# Mutating a nanobody against a universal stress protein

A phenylalanine projects from a helix of the target, a universal stress protein, with hydrophobic strand and loop residues nearby and charged side chains around them. This is the site the nanobody covers.

Target sequence: MYNTILVPIDISEDDLTHMVIPYVQAHTALNTAKVHFLTVIPSQPYYSSLGLAYSVEMPKMKEFQHAALSKLDEIVKQFKIPADKIQTHAVTGSPKDQILKLAEMVSADLIIIASHKPDISTYLLGSNAAAVVRHAKCPVLVVR

Starting nanobody: EVQLVESGGGLVQAGGSLRLSCVASGITRPIIFVAWYRQPPGNERDWVATIFGTIKMYADSVKGRFTVSRDNAKNTLYLQMNSLEPEDTATYYCWDMDRKIWGQGTLVTVSS

Computed backbone of the complex, before any changes:
Amino acid sequence: MYNTILVPIDISEDDLTHMVIPYVQAHTALNTAKVHFLTVIPSQPYYSSLGLAYSVEMPKMKEFQHAALSKLDEIVKQFKIPADKIQTHAVTGSPKDQILKLAEMVSADLIIIASHKPDISTYLLGSNAAAVVRHAKCPVLVVR
Amino acid sequence: EVQLVESGGGLVQAGGSLRLSCVASGITRPIIFVAWYRQPPGNERDWVATIFGTIKMYADSVKGRFTVSRDNAKNTLYLQMNSLEPEDTATYYCWDMDRKIWGQGTLVTVSS
């Protein structure tokens, strides 16, 4: 029985989203769980070969975050969860770090995450799913 | 070894169109989060457009004239440039934001 579920979504990968829908719905069927949907926009702060926080400038990052949040809001309608039971988040940063950070901030008791095979990973979830499993302080359901 | 190669540059008259391509090779996963930059002669690289999934953003100077798109089957990013102006003259680069690599660039010259 889970009360606070974190669901990372790769808004660039419809197939990964479709994979998790039935598993999220199975854990929300009684409408008692709060679900946090998270999409992470990879940031530039680790482009430096020396480990320094360099960035290639991309103007309009705030507008880009708003567009990502709007896309996420559209995607989560497919989960058919009452609006008072969901919250959406769009953040910049490292996907694995942001997933783990939000899980702690909202006291998630389950993370449901899609992953392709490690050798054929998508942009957001292959190696990130492995890192989340390794470091999460709550159960992680990896959908393959 | 991952490489990005731009092509499609050349000389074009003002008001004309060009389509640039950025082909990724040596990759095991698609190019998903990619941008176009341009460097006018004697100037710094300026941001032109970004694509992440279905989300596209453009610099104000090119909005309405340029369109970025992606073909996952070919691991190719495109920049369709319409209504070209002499101020669009620059070397155009693609930048893979996930892999942190630049392409070699392709020169676009717009004559008046």
């Amino acid at each position: 029985m889970y009360n606070t579920i974190l669901v990372p979504i790769d808004i660039s990968e419809d197939d990964l989203t479709h994979m998790v829908i039935p598993y999220v719905q199975a854990h929300t069927a009684l409408n008692t769980a709060k679900v946090h949907f998270l999409t992470v926009i990879p940031s530039q702060p680790y482009y430096s070969s020396l480990g320094l926080a360099y960035s290639v400038e991309m103007p309009k990052m705030k507008e880009f975050q708003h567009a990502a949040l709007s896309k996420l809001d559209e995607i989560v309608k497919q989960f058919k969860i009452p609006a008072d039971k969901i919250q959406t988040h769009a953040v910049t940063g490292s996907p694995k770090d942001q997933i783990l950070k939000l899980a702690e901030m909202v006291s998630a008791d389950l993370i449901i995450i899609a992953s392709h095979k490690p050798d054929i990973s998508t942009y957001l979830l292959g190696s990130n799913a492995a890192a989340v499993v390794r470091h999460a302080k709550c159960p992680v359901l990896v959908v393959r | 070894e991952v490489q990005l190669v731009e092509s499609g540059g050349g000389l074009v008259q003002a008001g004309g169109s060009l389509r640039l391509s950025c082909v990724a090779s040596g990759i095991t996963r698609p190019i998903i989060f990619v941008a176009w930059y341009r460097q006018p002669p004697g100037n710094e690289r300026d941001w032109v457009a970004t694509i992440f999934g279905t989300i596209k953003m453009y610099a104000d100077s090119v909005k309405g004239r340029f369109t970025v798109s992606r073909d996952n089957a070919k691991n190719t990013l495109y920049l369709q440039m319409n209504s070209l102006e002499p101020e669009d003259t620059a070397t155009y680069y693609c930048w893979d934001m996930d892999r942190k690599i630049w392409g070699q660039g392709t020169l676009v010259t717009v004559s008046s």

Nothing here has been tested at the bench: the structures and all changes in binding are a model's predictions. Residues are numbered sequentially along each chain, not by an antibody scheme.

The phenylalanine is target Phe64, initially surrounded by binder Phe33 in CDR1 and Thr50, Phe52, Ile55 and Met57 in CDR2. The binder's framework and CDR3 meet the target loop from Val56 to Lys60. Each mutant is made from, and compared with, the best design so far, called the parent.

## Phe33Val + Thr50Glu

Binder Phe33 rests against target Ile41, Pro42 and Phe64, and binder Thr50 against target Met58 and Phe64. The mutant scores far below the parent. The model cannot place it reliably, so its contacts are unknown. Shrinking the ring probably leaves a gap, and glutamate would bring a charge into hydrophobic surroundings.

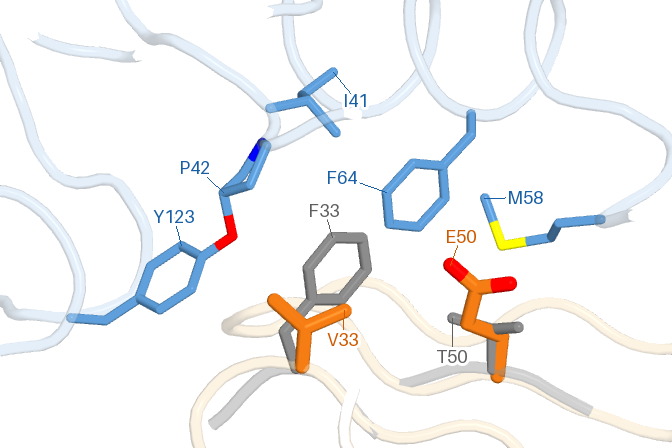
Phe33Val + Thr50Glu laid onto the parent's pose, with old side chains gray, new ones orange and target residues, including Ile41, Met58 and Phe64, blue. The close-ups each come from a single predicted structure, whose polar contacts are dashed; only those that persist from model to model count as bonds in the text.

## Phe52Leu + Tyr58Ser

In CDR2, Phe52 touches target Ile11, Ser12 and Phe64, while the backbone of Tyr58 hydrogen-bonds to target Lys60. This pair is predicted to weaken binding greatly. No dependable pose emerges. Leucine may fill the space poorly compared with a flat ring, though losing the tyrosine could also matter.

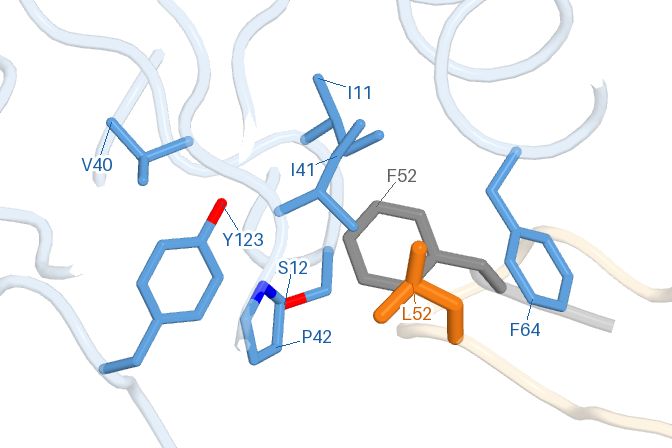
Phe52Leu among target Ile11, Ser12, Pro42 and Phe64.

## Phe52Tyr + Lys100Gly

The same Phe52 ring now gains a hydroxyl, and CDR3 Lys100, which lies against target Tyr46, loses its side chain. The modelled interaction gets stronger, and this mutant becomes the parent.

Tyr52 keeps the ring's contacts and adds target Pro42. Gly100 only grazes target Tyr46 and Tyr54, but the backbone of binder Met97 now hydrogen-bonds to that Tyr46. Fuller packing in CDR2, a CDR3 freer to settle, or both could be responsible.

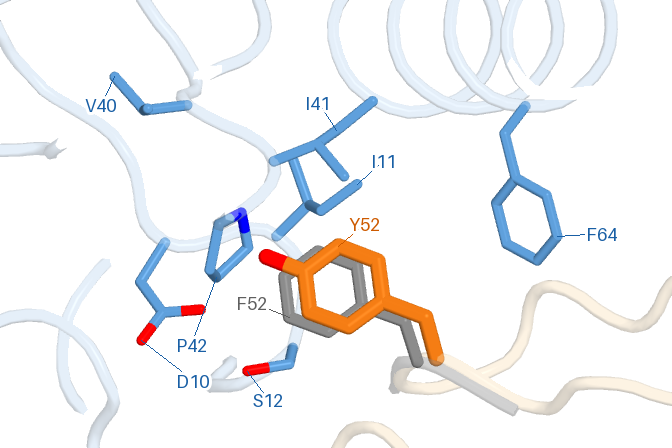
Phe52Tyr with target Ile11, Ser12, Val40, Pro42 and Phe64.

## Arg29Ala + Thr54Asp

Arg29 in CDR1 has no lasting contact in this parent, and Thr54 in CDR2 just brushes target Lys71. The mutant scores about level with the parent, which is retained. Asp54 forms a salt bridge with target Lys71, and binder Thr28 gains a hydrogen bond to target Asp119. Such polar bonds may do little more than repay the cost of displacing water.

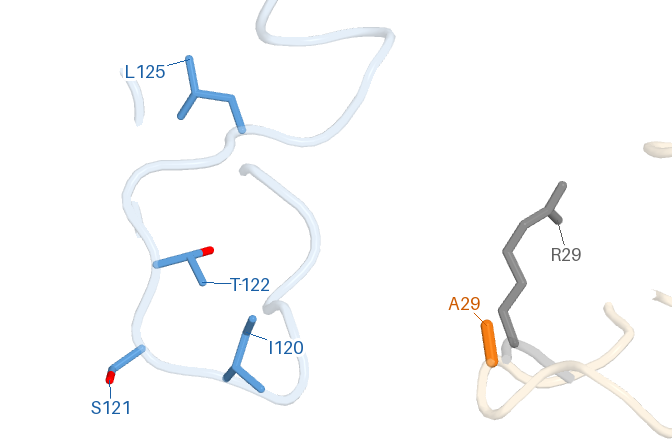
Arg29Ala with target Ile120, Ser121, Thr122 and Leu125.

## Arg29Ala + Phe33Tyr + Asp98Leu

Arg29Ala returns alongside mutations at Phe33, now lying on target Ile41, Pro42 and Met58, and at CDR3 Asp98, which skims target Pro42 and Tyr46. By the score, the result is far inferior.

Ala29 reaches target Ser121 and Leu98 meets target Pro42, but Tyr33 keeps only the proline of its three partners. Binder Met97 also loses its backbone bond. The hydroxyl may fit this hydrophobic patch badly, or the leucine may disturb CDR3.

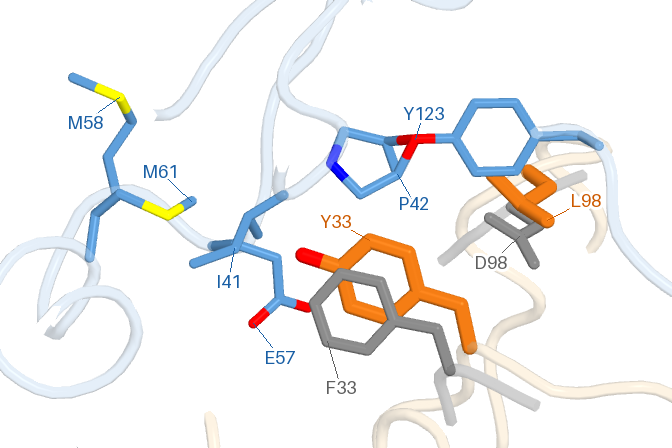
Phe33Tyr + Asp98Leu near target Ile41, Pro42 and Met58.

## Thr28Ile + Pro30Tyr + Asp98Ser

In CDR1, Thr28 lightly touches target Pro118 and Pro30 has no regular partner; binder Asp98 sits at the edge of target Pro42 and Tyr46. The modelled interaction gets weaker. Ile28 holds no contact, Tyr30 hardly reaches target His116, and Ser98 rests on target Pro42. The binder's Met97 backbone bond disappears again, suggesting that Asp98 helps shape CDR3.

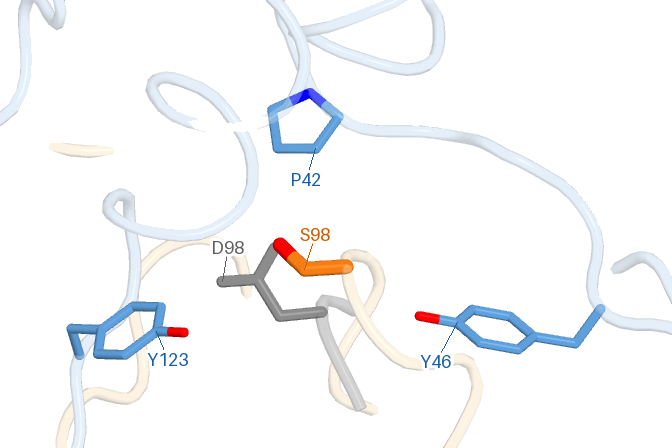
Asp98Ser beside target Pro42, Tyr46 and Tyr123.

## Ile55Phe + Gly100Ser

Binder Ile55 sits on the target helix at Phe64, Ala67 and Ala68, while binder Gly100 lies just against target Tyr46 and Tyr54. By the model, this mutant is much less likely to bind. Its placement is uncertain. The helix's small alanines allow a close approach, which a bulky phenyl ring might prevent.

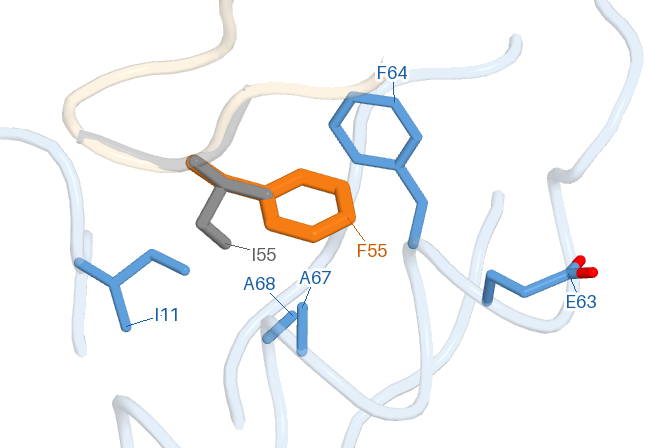
Ile55Phe laid onto the parent's pose, with target Phe64, Ala67 and Ala68.

## Thr28Ser + Met57Arg

Binder Thr28 makes only its glancing contact with target Pro118, whereas binder Met57 lies along target Glu63 and Phe64. The mutant falls far below the parent in score, and no convincing complex is found. Although arginine could in principle pair with the glutamate, it probably makes a poor substitute for methionine against the aromatic ring.

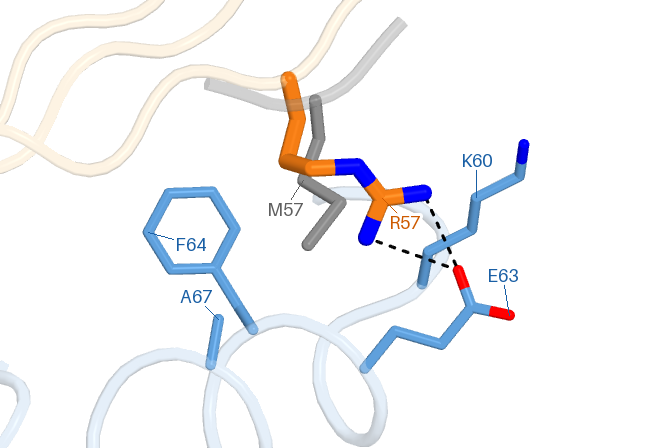
Met57Arg with target Lys60, Glu63, Phe64 and Ala67.

## Pro30Arg + Gly100Ala

These mutations replace the unengaged Pro30 and add a methyl group to Gly100, next to target Tyr46 and Tyr54. Predicted binding is essentially unchanged, and neither is carried forward. Arg30 makes a salt bridge with target Glu13, and Ala100 presses on target Tyr46. Both seem tolerated, but the contacts do not explain why nothing is gained.

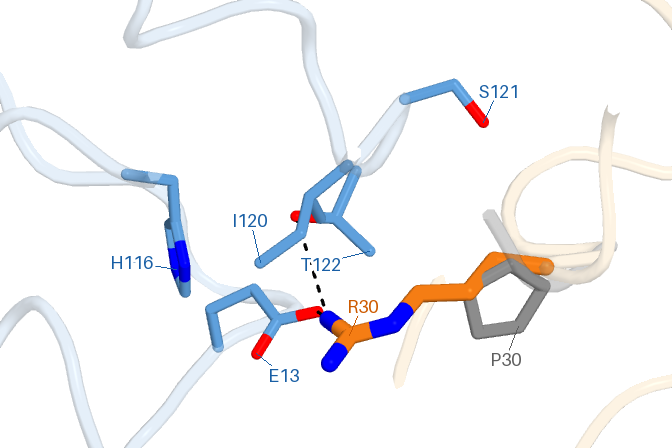
Pro30Arg with target Glu13, His116 and Ser121.

## Gly53Ala + Met97Gln

Gly53 in CDR2 scarcely meets target Ser12. Met97 in CDR3 leans on target Met58 and bonds through its backbone to target Tyr46. The mutant scores above the parent and replaces it.

Ala53 fits against target Ile11 and Ser12, and neighbouring binder Tyr52 gains target Ile41. Gln97 preserves methionine's contacts and adds another hydrogen bond to target Tyr46. The methyl plausibly fills a small gap while the amide supplies a polar partner, but their contributions cannot be separated.

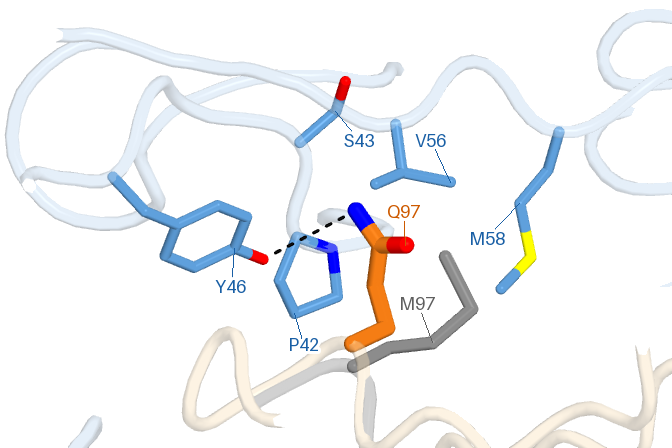
Met97Gln among target Pro42, Tyr46, Val56 and Met58.

## Tyr52Phe + Gly100Leu

Binder Tyr52 now contacts target Ile11, Ile41, Pro42 and Phe64, and the backbone of binder Gly100 hydrogen-bonds to target Tyr54. Together, the mutations are predicted to weaken binding.

Phe52 loses target Ile11, Leu100 trades the backbone bond for contact with target Gln44, and binder Gln97 loses its bonds to target Tyr46. Leucine may push CDR3 out of position, so the missing hydroxyl cannot be singled out.

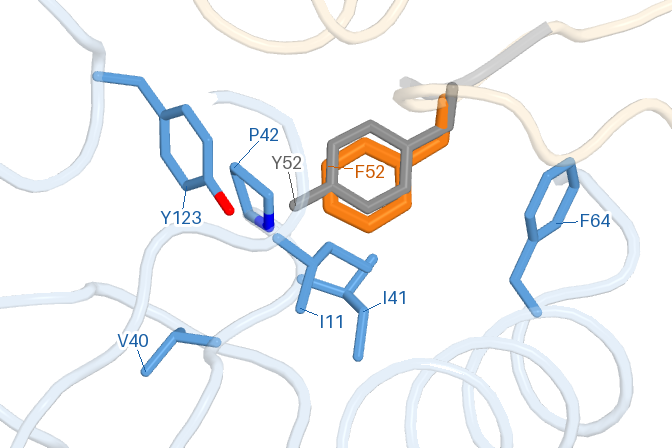
Tyr52Phe with target Ile11, Val40, Ile41, Pro42 and Phe64.

## Trp95Met + Gln97Trp

In CDR3, Trp95 covers target Tyr46 and Val56, while Gln97 bonds to target Tyr46 and touches target Met58. This combination is inferior by the score. Met95 finds no stable partner, and Trp97 lies on target Val56 and Met58 without the hydrogen bonds. Hydrophobic contact there apparently fails to make up for releasing the target tyrosine.

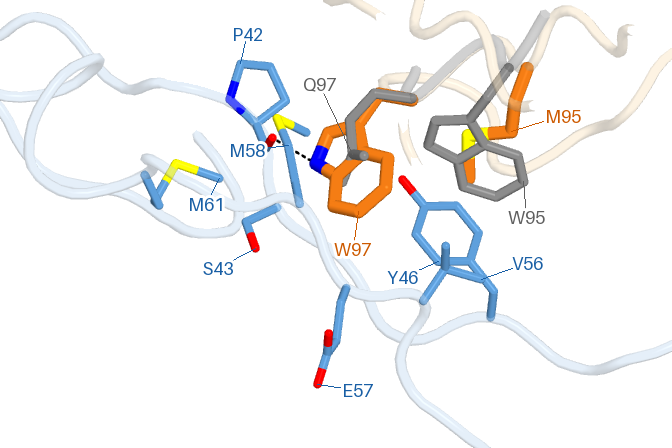
Trp95Met + Gln97Trp with target Tyr46, Val56 and Met58.

## Gln97Gly + Asp98Leu + Gly100Lys

All three mutations fall in CDR3, where Gln97 and Gly100 bond to target Tyr46 and Tyr54 respectively, and Asp98 brushes target Pro42 and Tyr46. The modelled interaction becomes much weaker.

The nanobody shifts, Gly97 and Lys100 hold no contacts, and binder Phe33 leaves target Ile41. Leu98 does meet target Pro42, but that is probably little compensation for the loop's lost hydrogen bonds.

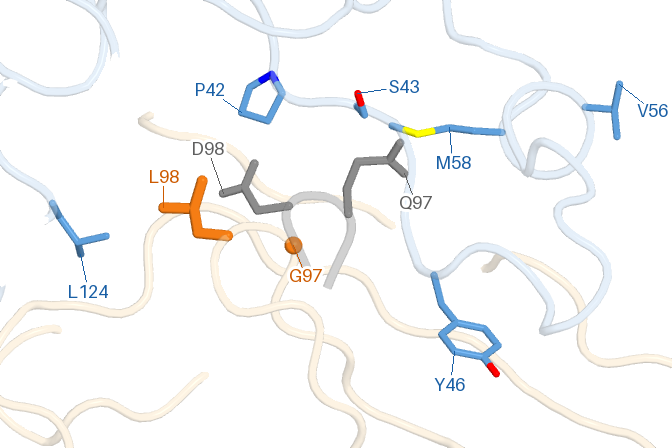
Gln97Gly + Asp98Leu near target Pro42, Tyr46 and Met58.

## Ile55Thr + Tyr58Thr + Gly100Phe

Binder Ile55 covers target Phe64, Ala67 and Ala68, while the backbones of binder Tyr58 and Gly100 bond to target Lys60 and Tyr54. The mutant scores far below the parent.

In an altered pose, Thr55 bonds to the backbone of target Ile11 and touches target Lys71, Thr58 disengages, and Phe100 spreads over target Gln44, Tyr46 and Val56. Framework Tyr37 gains contacts, but Trp47 loses target Pro59 and Lys60. The new arrangement seems a poor exchange for the original fit to helix and loop.

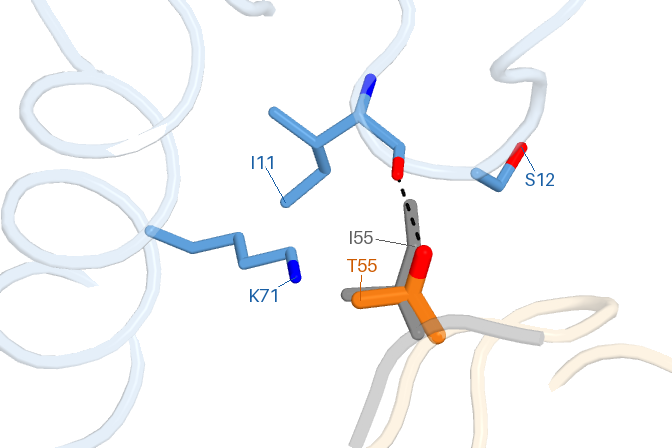
Ile55Thr with the parent laid onto the new pose, beside target Ile11, Ser12 and Lys71.

## Tyr52Met + Gln97Tyr + Gly100Arg

Binder Tyr52 spans target Ile11, Ile41, Pro42 and Phe64, and binder Gln97 and Gly100 hold target Tyr46 and Tyr54. The model rates this mutant much less likely to bind.

Met52 retains only target Ile41 and Phe64, Tyr97 only target Met58, and Arg100 merely grazes target Gln44 and Pro45. Binder Trp95 also loses target Tyr46. Loosening CDR2 and CDR3 at once likely accounts for the large drop.

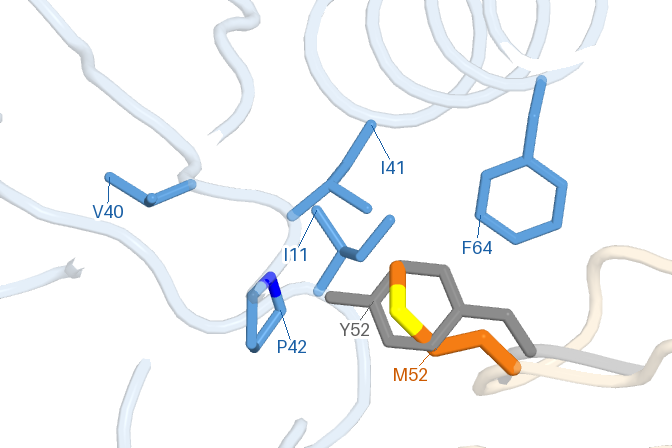
Tyr52Met among target Ile11, Ile41, Pro42 and Phe64.

## Val34Ala + Thr54Asp + Lys56Ile

Neither Val34 in CDR1 nor Lys56 in CDR2 has a persistent target contact, and Thr54 just reaches target Lys71. The combination is predicted to strengthen binding and is kept.

Ala34 and Ile56 stay off the target, while Asp54 forms a salt bridge with target Lys71. Elsewhere, binder Arg29 pairs with target Glu13, and binder Lys63 no longer sits near the like charge of target Lys60. Thr54Asp brought no gain alongside Arg29Ala in an earlier parent, so the benefit may depend on keeping that arginine or on indirect effects of the other mutations.

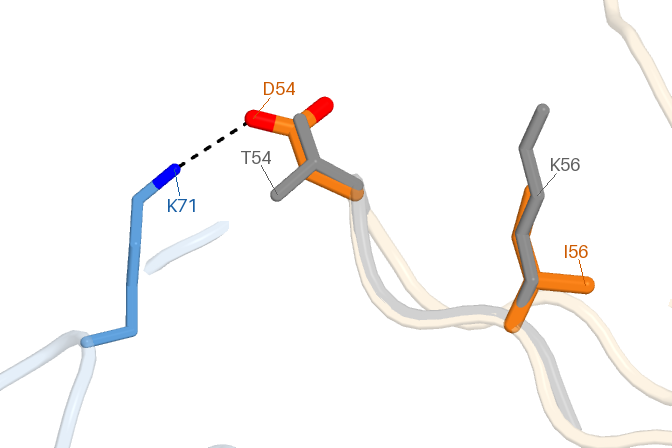
Thr54Asp + Lys56Ile with target Lys71.

## The resulting design

The best design overall carries Val34Ala + Phe52Tyr + Gly53Ala + Thr54Asp + Lys56Ile + Met97Gln + Lys100Gly. It scores far above the starting nanobody, and its interface is predicted with confidence.

Final sequence: EVQLVESGGGLVQAGGSLRLSCVASGITRPIIFAAWYRQPPGNERDWVATIYADIIMYADSVKGRFTVSRDNAKNTLYLQMNSLEPEDTATYYCWDQDRGIWGQGTLVTVSS

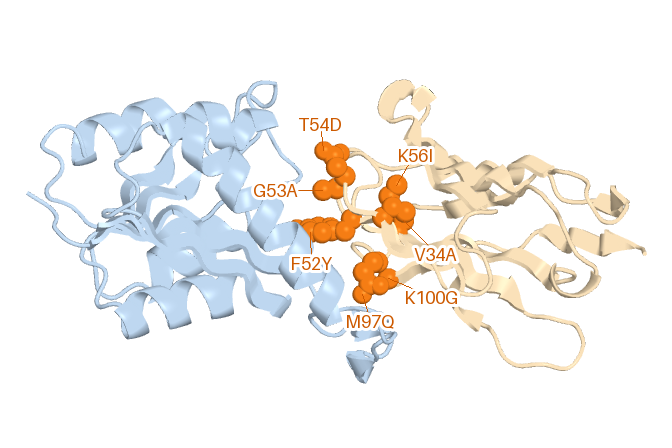
The final complex, with the target pale blue, the binder pale orange and side chains that differ from the start as orange spheres.

## What this target wants from a binder

Because mutations came in groups, preferences at single positions are inferences. The predictions favor a close hydrophobic fit around target Phe64, Ile41 and Pro42: phenylalanine at binder position 33, threonine at 50, isoleucine at 55 and methionine at 57. They favor a small alanine at 53 and tyrosine at 52, which in the final complex also hydrogen-bonds to the backbone of target Val40.

In CDR3, they favor aromatic Trp95 and hydrogen-bonding Gln97 against target Tyr46, with Asp98 retained. Binder position 100 does best kept small, and glycine there bonds to target Tyr54. Framework Tyr37, Trp47, Asp60 and Trp102 hold the target loop from Val56 to Lys60, though alternatives are untested. At the rim, binder Asp54 and Arg29 complement target Lys71 and Glu13, but a new salt bridge does not guarantee a gain.

The predictions argue against charges in the hydrophobic centre, resizing the side chains that fit there, and CDR3 mutations that give up hydrogen bonds to the target's tyrosines.